# Tuning a minibinder against a YCII-related domain protein

The target, a YCII-related domain-containing protein from Actinomycetota: MKYAMLIYGDDSQWVDLPGEEKVKLRAEEMPRWVALFEELQKADPDVSGHELDGRTTAKVVRVRDGERIVTDGPFAETKEVVGGVFLADLPDLDEAIRLASQIPVAEMGSIEIRPVVQ

The starting binder, 94 residues long: SEEKEELIEELAELMKELAEVASDDEPDIDEIEEILDQFAEVIEELKDEGEDTEVVIWMFKEVLKLLKDFLGDEEEFYELVSTFKKLIKEILER

The predicted pose of the binder on its target:
């Protein structure tokens, strides 16, 4: 079954870090990300994963009475904002939960898992 | 494999080195270029060993994004990144 894994984090701590610290943290996490992606690819060779830019780049679009309304920022005002997504065909929800727990962000943020309607 | 793990660790070390050089008050563009060339060599080795390149591309894009935040829109940096992107694209399309 195909699952979406939505990666949520509190980017306020990340945004304030010096750029050098950001790169060093990414470098330290790289082996974990690679190992995770290998497991995802074994389950689904067509797995896709994308990191999203920070919350300040977000736009929300609505149409009301035929008029387009565009506002800045994420849809909801929350501490945790979506920063990434995986789409993977996995055997079951238990396997999806196991793999999601290996995402480095899960230690400081949240991973929301939802089946994709097929 | 053990060879893949060593190459991934090498990429991680190159990222740390790049962050140190790029965070200097006056970054040395020639030194950055040398580090990026080493990145490309490791990526080429991973590709030659049959490694799926999707995660490597994702991580590489993250590094370029962070470097851009450090170095801004200086013309020398823009040309360097553009050249590097073309090199990586050529390696991955082989």
């Amino acid at each position: 079954m195909k699952y979406a894994m939505l990666i949520y984090g509190d980017d306020s701590q990340w945004v304030d870090l010096p750029g050098e610290e950001k790169v060093k943290l990414r470098a330290e996490e790289m082996p974990r990300w690679v190992a995770l992606f290998e497991e995802l690819q074994k389950a689904d060779p067509d797995v896709s994963g994308h990191e999203l830019d920070g919350r300040t780049t977000a736009k929300v679009v609505r149409v009301r009475d035929g008029e387009r309304i565009v506002t800045d920022g994420p849809f909801a005002e929350t501490k945790e904002v979506v920063g990434g997504v995986f789409l993977a065909d996995l055997p079951d929800l238990d396997e999806a939960i196991r793999l999601a727990s290996q995402i480095p962000v899960a230690e400081m943020g949240s991973i929301e898992i939802r089946p994709v309607v097929q | 494999s053990e060879e893949k793990e060593e190459l991934i660790e090498e990429l991680a070390e190159l990222m740390k080195e790049l962050a140190e050089v790029a965070s200097d008050d006056e970054p040395d563009i020639d030194e950055i270029e040398e580090i990026l060339d080493q990145f490309a060599e490791v990526i080429e080795e991973l590709k030659d060993e049959g490694e799926d390149t999707e995660v490597v591309i994702w991580m590489f894009k993250e590094v370029l994004k962070l470097l851009k935040d450090f170095l801004g829109d200086e013309e020398e940096f823009y040309e360097l990144v553009s050249t590097f992107k073309k090199l990586i694209k050529e390696i991955l399309e082989r």

The site is largely helical. Target Val23, Ala27, Met30, Trp33, Val34 and Phe37 form a hydrophobic stripe, bordered by Glu20, Arg26, Glu38 and Gln41, with target Glu51 on a neighboring strand. The binder lays helices 1 and 3 against this surface.

All structures and outcomes here are model predictions, with no experimental test behind them. Each mutant is compared with the parent sequence, meaning the best design up to that point.

## M15Y and W58Y

In the M15Y/W58Y mutant, predicted recognition of the target is better. On helix 1, Tyr15 keeps methionine's contacts with target Arg26, Ala27 and Met30 and adds Val23. On helix 3, Trp58 lay against target Trp33 and Glu51, whereas Tyr58 meets Met30, Trp33 and Phe37.

Both rings plausibly suit the hydrophobic stripe, but they arrive together and the pose shifts, so neither can take the credit alone. This mutant becomes the parent sequence.

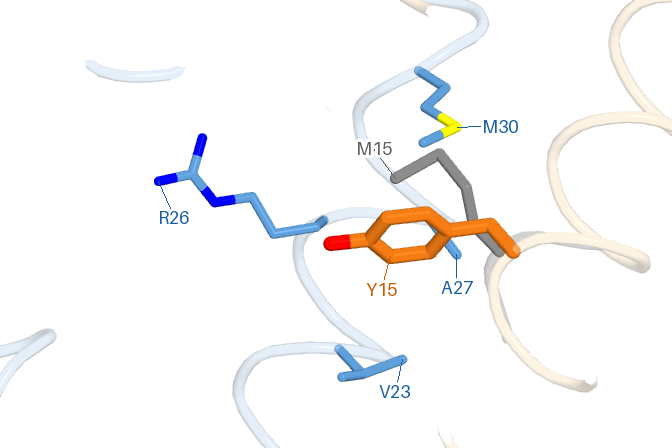
M15Y beside target Val23, Arg26, Ala27 and Met30, with the old side chain gray, the new one orange and target residues blue. Here and below, any dashes link polar atoms that lie close in one sampled model; some don't hold up in repeat predictions, and the text doesn't count them.

## K4A, I8A, Y15H and V55I

The binder bearing K4A, I8A, Y15H and V55I is predicted to underperform the parent sequence. His15 retains target Val23 and Met30 but loses Arg26 and Ala27. Ala8 and Ile55 keep their predecessors' partners, and position 4 stays marginal. The smaller, more polar ring at 15 is a reasonable suspect, though it is not isolated here.

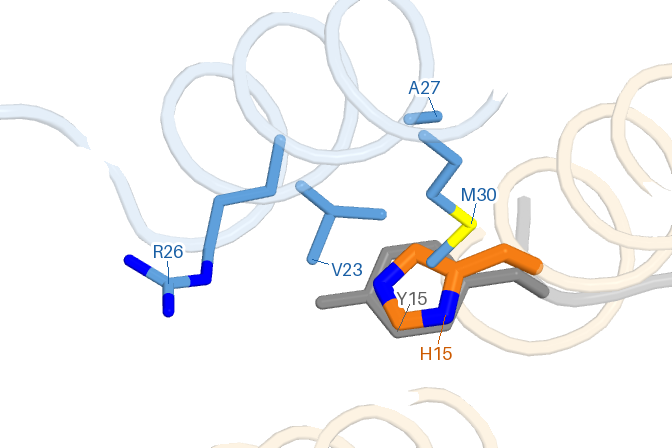
Y15H with target Val23, Arg26, Ala27 and Met30.

## E54M

Given E54M, the model expects improved binding. Glu54, on helix 3, only grazed target Phe37 and Gln41. Methionine packs against both and extends to Val47 and Ser48. A flexible, uncharged chain probably settles into this partly hydrophobic corner more easily than a carboxylate, which prefers water. Met54 joins the parent sequence.

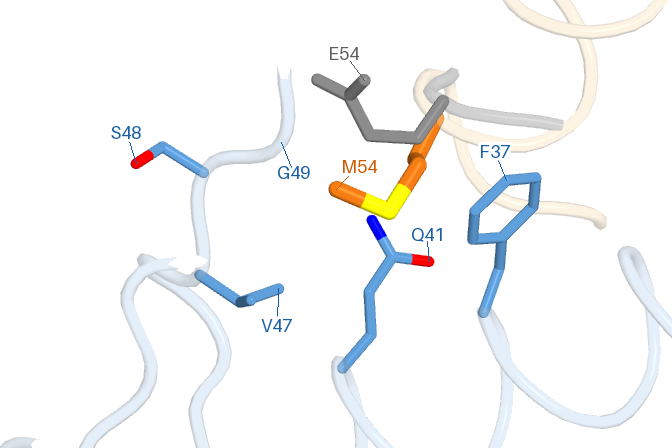
E54M with target Phe37, Gln41, Val47, Ser48 and Gly49.

## Y15L and L66M

Together, Y15L and L66M are strongly unfavorable for predicted binding. Where Tyr15 spanned target Val23 through Met30, leucine touches only Met30. Met66 picks up target Val23, while binder Glu62 loses Met30. The lost coverage at 15 seems the likelier cause, although Met66 could contribute.

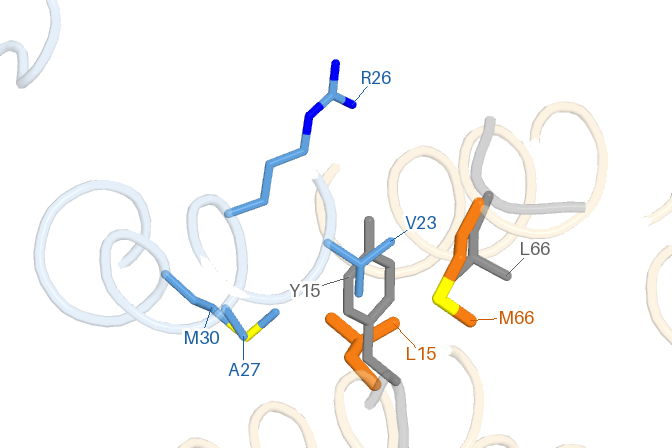
Y15L and L66M with target Val23, Arg26, Ala27 and Met30.

## M54L

With M54L, modelled recognition is poorer. Leucine holds on to target Phe37 but gives up Gln41, Val47 and Ser48. Since both side chains are hydrophobic, shape is the likely issue: leucine branches and lacks methionine's reach. Met54 stays.

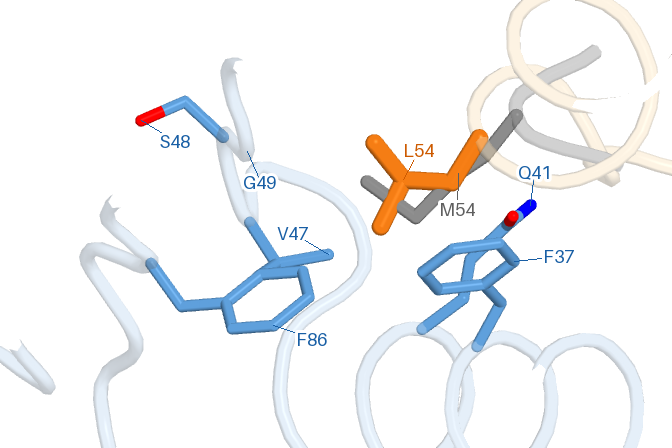
M54L with target Phe37, Gln41, Val47, Ser48, Gly49 and Phe86.

## E51K, Y58A, L66D and D69K

The mutant carrying E51K, Y58A, L66D and D69K falls far below the parent sequence in the prediction. The model cannot place it on the target with confidence, so there are no new contacts to interpret. Alanine removes the ring that met target Met30, Trp33 and Phe37, a plausible source of harm, but the accompanying charge changes may matter too.

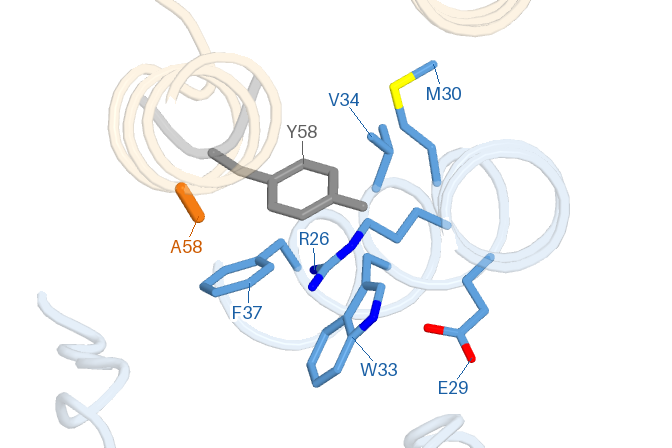
Y58A with target Arg26, Met30, Trp33, Val34 and Phe37.

## E62I

With E62I, binding is expected to be essentially unaltered. Glu62, on helix 3, lay against target Met30 and near the like-charged target Glu51. Isoleucine removes that charge and leans on target Arg26 instead, but binder Lys65 loses its salt bridge to target Glu51. Gains and losses may cancel, and the parent sequence keeps Glu62.

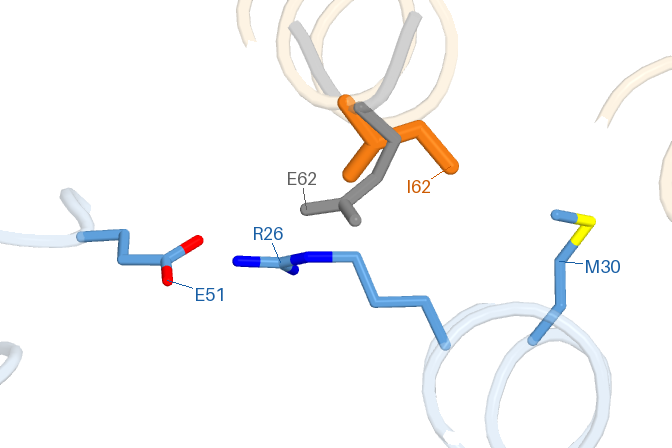
E62I with target Arg26, Met30 and Glu51.

## Y15F and L66V

The Y15F/L66V pair is computed to be unfavorable for binding. Phe15 meets the same target residues as tyrosine, Val66 merely brushes target Val23 and Arg26, and binder Glu62 loses Met30. These contacts do not clearly explain the decline. The missing hydroxyl could matter, as could valine's poor helix propensity.

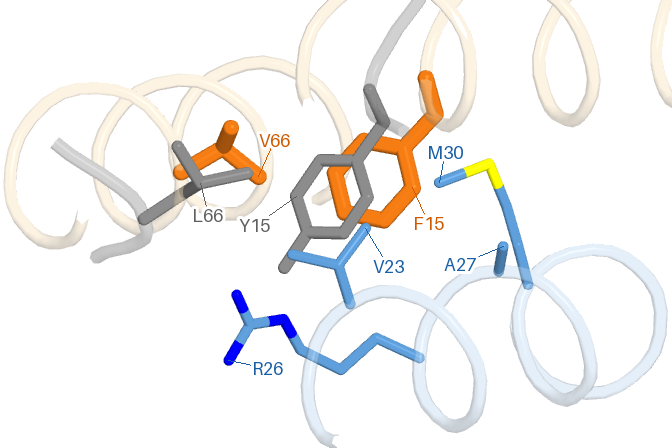
Y15F and L66V with target Val23, Arg26, Ala27 and Met30.

## I8T, E51K, Y58F and L66F

In the I8T/E51K/Y58F/L66F mutant, predicted recognition is much poorer. Thr8 trades hydrophobic contact with target Pro31 and Val34 for a hydrogen bond to Glu38, and binder Lys51 finds no steady partner. Phe58 preserves tyrosine's contacts, while Phe66 touches target Val23 and binder Tyr15 loses it. The damage could be spread over several substitutions, so it does not show that position 58 needs its hydroxyl.

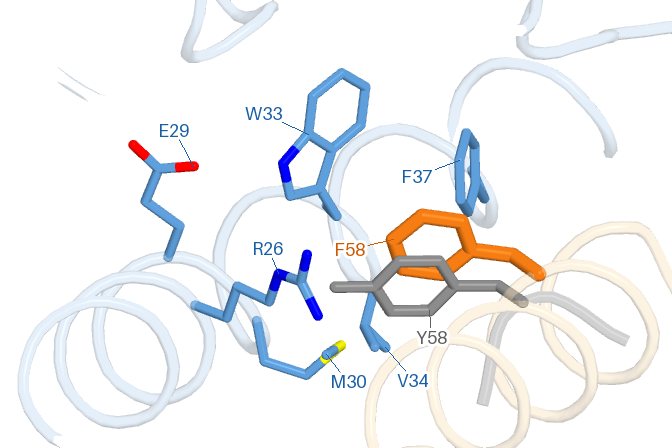
Y58F with target Arg26, Met30, Trp33, Val34 and Phe37.

## E51K

The binder with E51K alone is predicted to do worse than the parent sequence. Binder Glu51, in the loop before helix 3, rests against target Glu38, so reversing its charge looks attractive on paper. Yet lysine forms no salt bridge there. It leaves Glu38 and makes a backbone hydrogen bond with target Gln41, while binder Lys16 loses target Ala27.

The original packing may be worth more than the repulsion costs. This substitution may also have contributed to the earlier losses in mutants containing it.

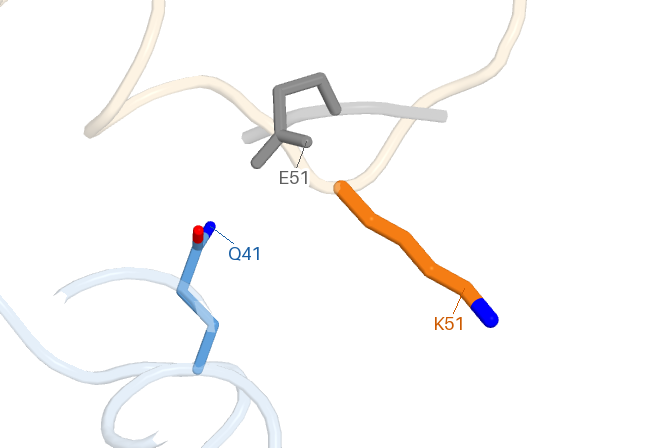
E51K near target Gln41, with the old binder laid onto the new pose.

## K4D, A19L, V55L and K65M

Given K4D, A19L, V55L and K65M, the model expects greatly diminished binding. Met65 packs against target Arg26 but cannot keep lysine's salt bridge to target Glu51. Leu55 only skims target Val34 and Phe37, Leu19 adds target Glu20, and Asp4 has no steady contact. Binder Tyr15 and Lys16 lose target Arg26 and Ala27, respectively. The larger leucines may disturb how the helices sit, but their effect cannot be separated from the charge changes.

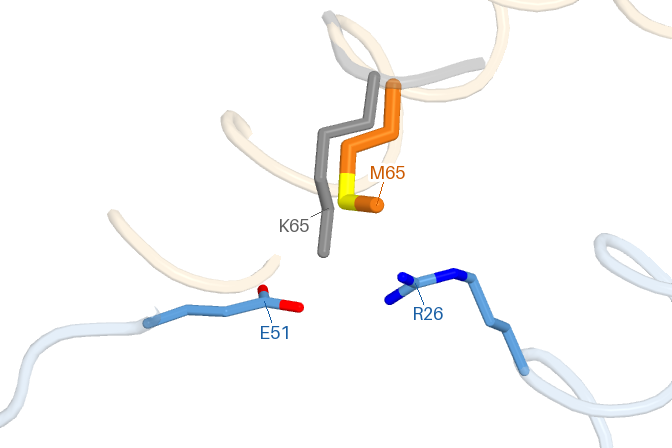
K65M with target Arg26 and Glu51.

## M54F

M54F is unfavorable for binding in the model. The ring keeps target Phe37 and Gln41, but exchanges Val47 and Ser48 for Gly49 and Phe86. Reach alone therefore seems insufficient. Taken with leucine, this suggests that the corner prefers a slender chain able to bend toward target Val47.

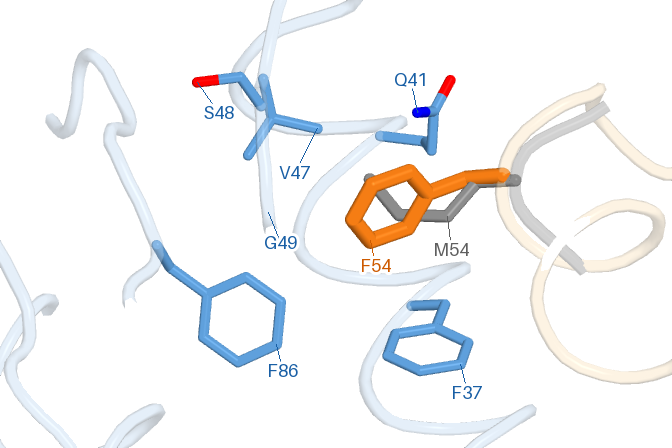
M54F with target Phe37, Gln41, Val47, Ser48, Gly49 and Phe86.

## A12V, A19G, D52P and K65R

In the mutant combining A12V, A19G, D52P and K65R, computed recognition is better. Val12 rests on target Ala27 and Met30, which alanine hardly reached, while Gly19 eases away from target Val23. Pro52 keeps target Gln41 and adds Glu38. Arg65 preserves the salt bridge to target Glu51 and now packs against Arg26 despite their shared charge.

Valine may fill a gap, proline may steady the loop, and arginine's flat guanidinium group can stack on another arginine. None is isolated, and all four pass into the parent sequence.

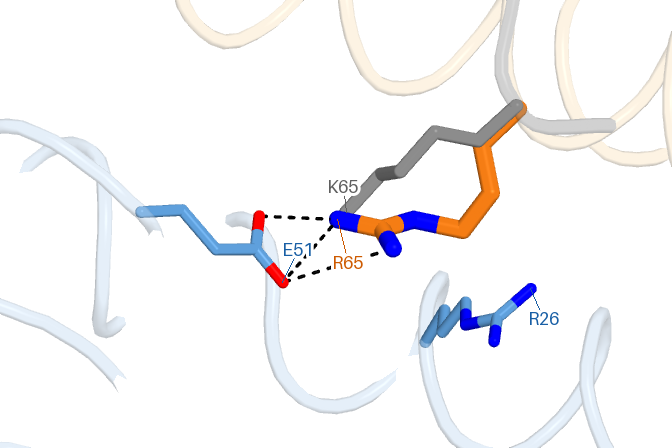
K65R with target Arg26 and Glu51.

## E5K, V42T, Y78K and L92I

The binder bearing E5K, V42T, Y78K and L92I is predicted to perform like the parent sequence. These positions, on helices 1, 2 and 4, make no steady target contact before or after, which fits the neutral result. They are not carried forward.

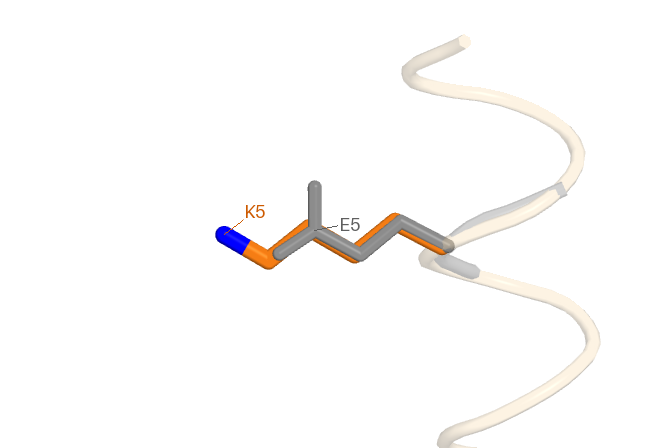
E5K, with no target residue close enough to be drawn.

## M54E, E62V, R65F and F70Y

With M54E, E62V, R65F and F70Y, the model expects diminished binding. Glu54 retains only target Phe37, dropping Val47, Phe86 and the backbone hydrogen bond with Gln41. Phe65 touches target Glu51 without a salt bridge, and Val62 moves from target Met30 to Arg26. Tyr70 hydrogen-bonds to the backbone of target Gly19 and Glu20 but loses Val23. Reversing the helpful E54M probably accounts for part of the decline.

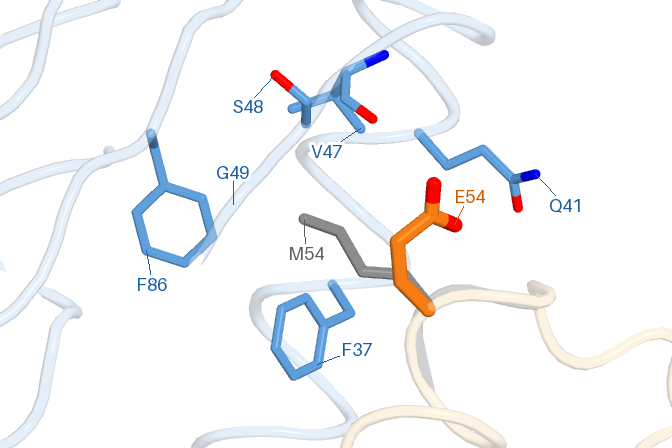
M54E with target Phe37, Gln41, Val47, Ser48, Gly49 and Phe86.

## S23K and P52K

Together, S23K and P52K are about neutral for predicted binding. Lys23 replaces serine's hydrogen bond to target Glu20 with a salt bridge, while Lys52 keeps target Gln41 but loses Glu38. Exposed salt bridges often yield little because water competes for both charges, though offsetting effects are also possible. The parent sequence stands.

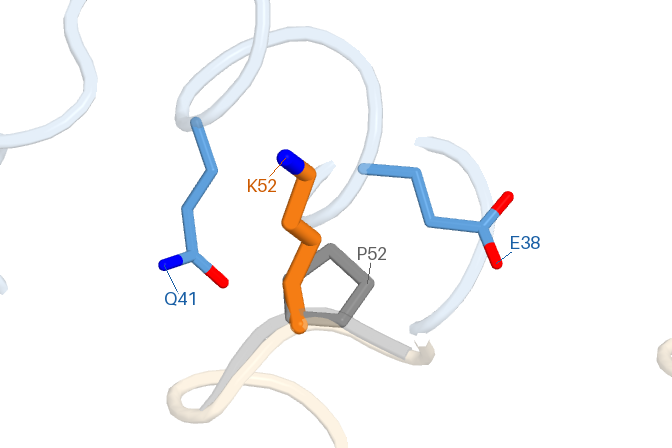
P52K with target Glu38 and Gln41.

## G19M, P52T, E62Y and F70N

In the G19M/P52T/E62Y/F70N mutant, modelled recognition is far poorer. The binder adopts a different pose, with Tyr62 against target Val23 and Arg26 instead of Met30. Met19, Thr52 and Asn70 have no steady contacts. Phe70 had covered target Gly19, Glu20 and Val23, and Pro52 had met Glu38 and Gln41, so weakening both ends of helix 3 may let it slip. The new bulk at 19 and 62 could also displace it.

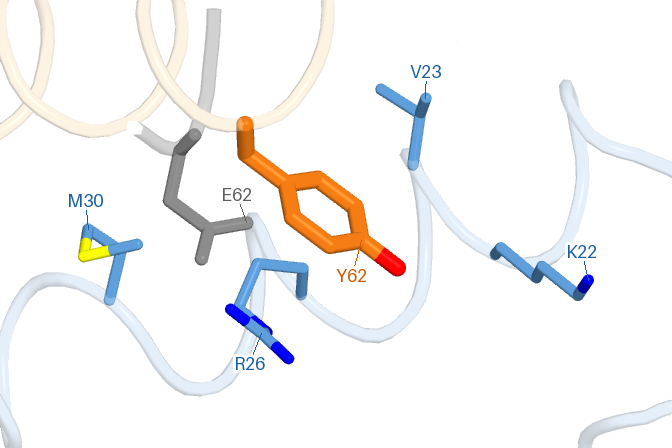
E62Y with target Lys22, Val23, Arg26 and Met30.

## V55A

The V55A binder is expected to roughly match the parent sequence. Alanine keeps target Val34 and also touches Phe37, while binder Met59 gains Val34. Slight repacking appears to make up for the smaller side chain. Val55 is retained.

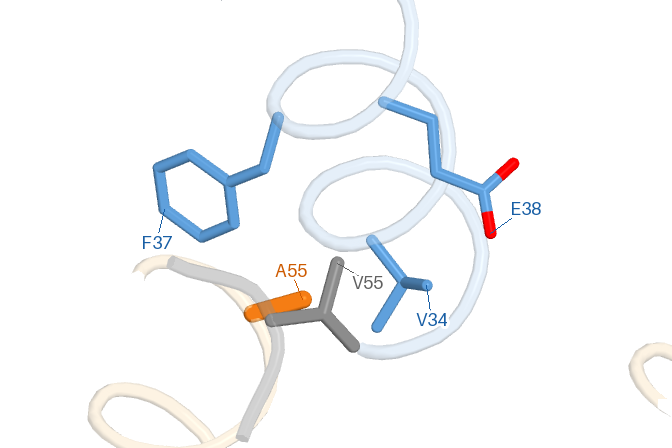
V55A with target Val34, Phe37 and Glu38.

## E20A

Given E20A, the model expects little change in binding. Binder Glu20 formed a salt bridge with target Lys24 in the starting design, but that disappeared with the first pose shift. Neither glutamate nor alanine has a steady partner now, and the substitution is not adopted.

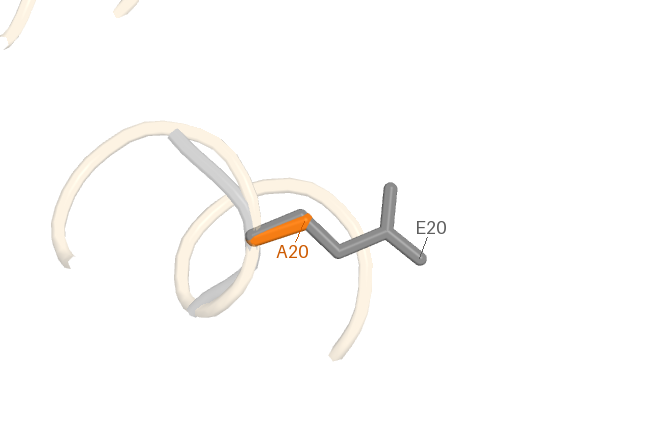
E20A, with no target residue near enough to be shown.

## The resulting design

The best design carries A12V, M15Y, A19G, D52P, E54M, W58Y and K65R. It is predicted to bind far better than the starting binder, with a confidently modelled interface.

Its sequence: SEEKEELIEELVELYKELGEVASDDEPDIDEIEEILDQFAEVIEELKDEGEPTMVVIYMFKEVLRLLKDFLGDEEEFYELVSTFKKLIKEILER

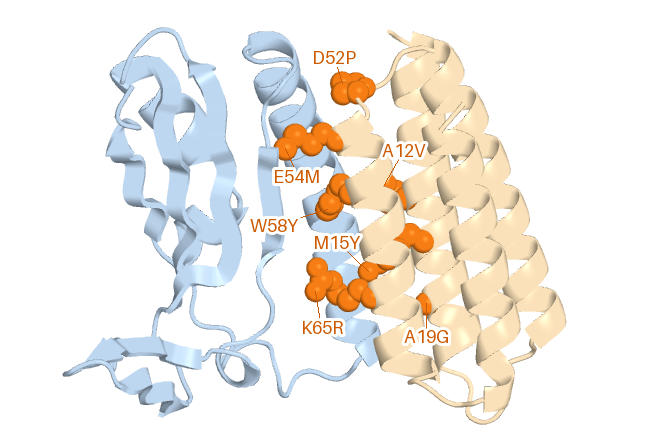
The whole final complex, with the target pale blue, the binder pale orange and side chains that differ from the start as orange spheres.

## What this target wants from a binder

The predictions favor covering the hydrophobic stripe around target Met30 from both helices. Binder Tyr15 spans target Val23 through Met30, helped by Val12, and Tyr58 covers Met30 through Phe37. Every mutant replacing either tyrosine fares worse, although each includes other substitutions.

The clearest preference is for a slender, flexible hydrophobic side chain at binder position 54, reaching target Phe37, Val47 and Phe86. Methionine is predicted to beat glutamate, leucine and phenylalanine there.

At the edges, the favored design uses Arg65 to pair with target Glu51, an aromatic Phe70 over target Gly19 to Val23, and Pro52 beside target Glu38 and Gln41. The model tolerates alanine at binder positions 20 and 55 and isoleucine at 62.

The predictions argue against reversing the charge of binder Glu51 just because it sits near an acid. More tentatively, since the evidence comes from combined substitutions, they discourage shrinking the central rings, adding bulk at binder position 19 or removing the positive charge at 65.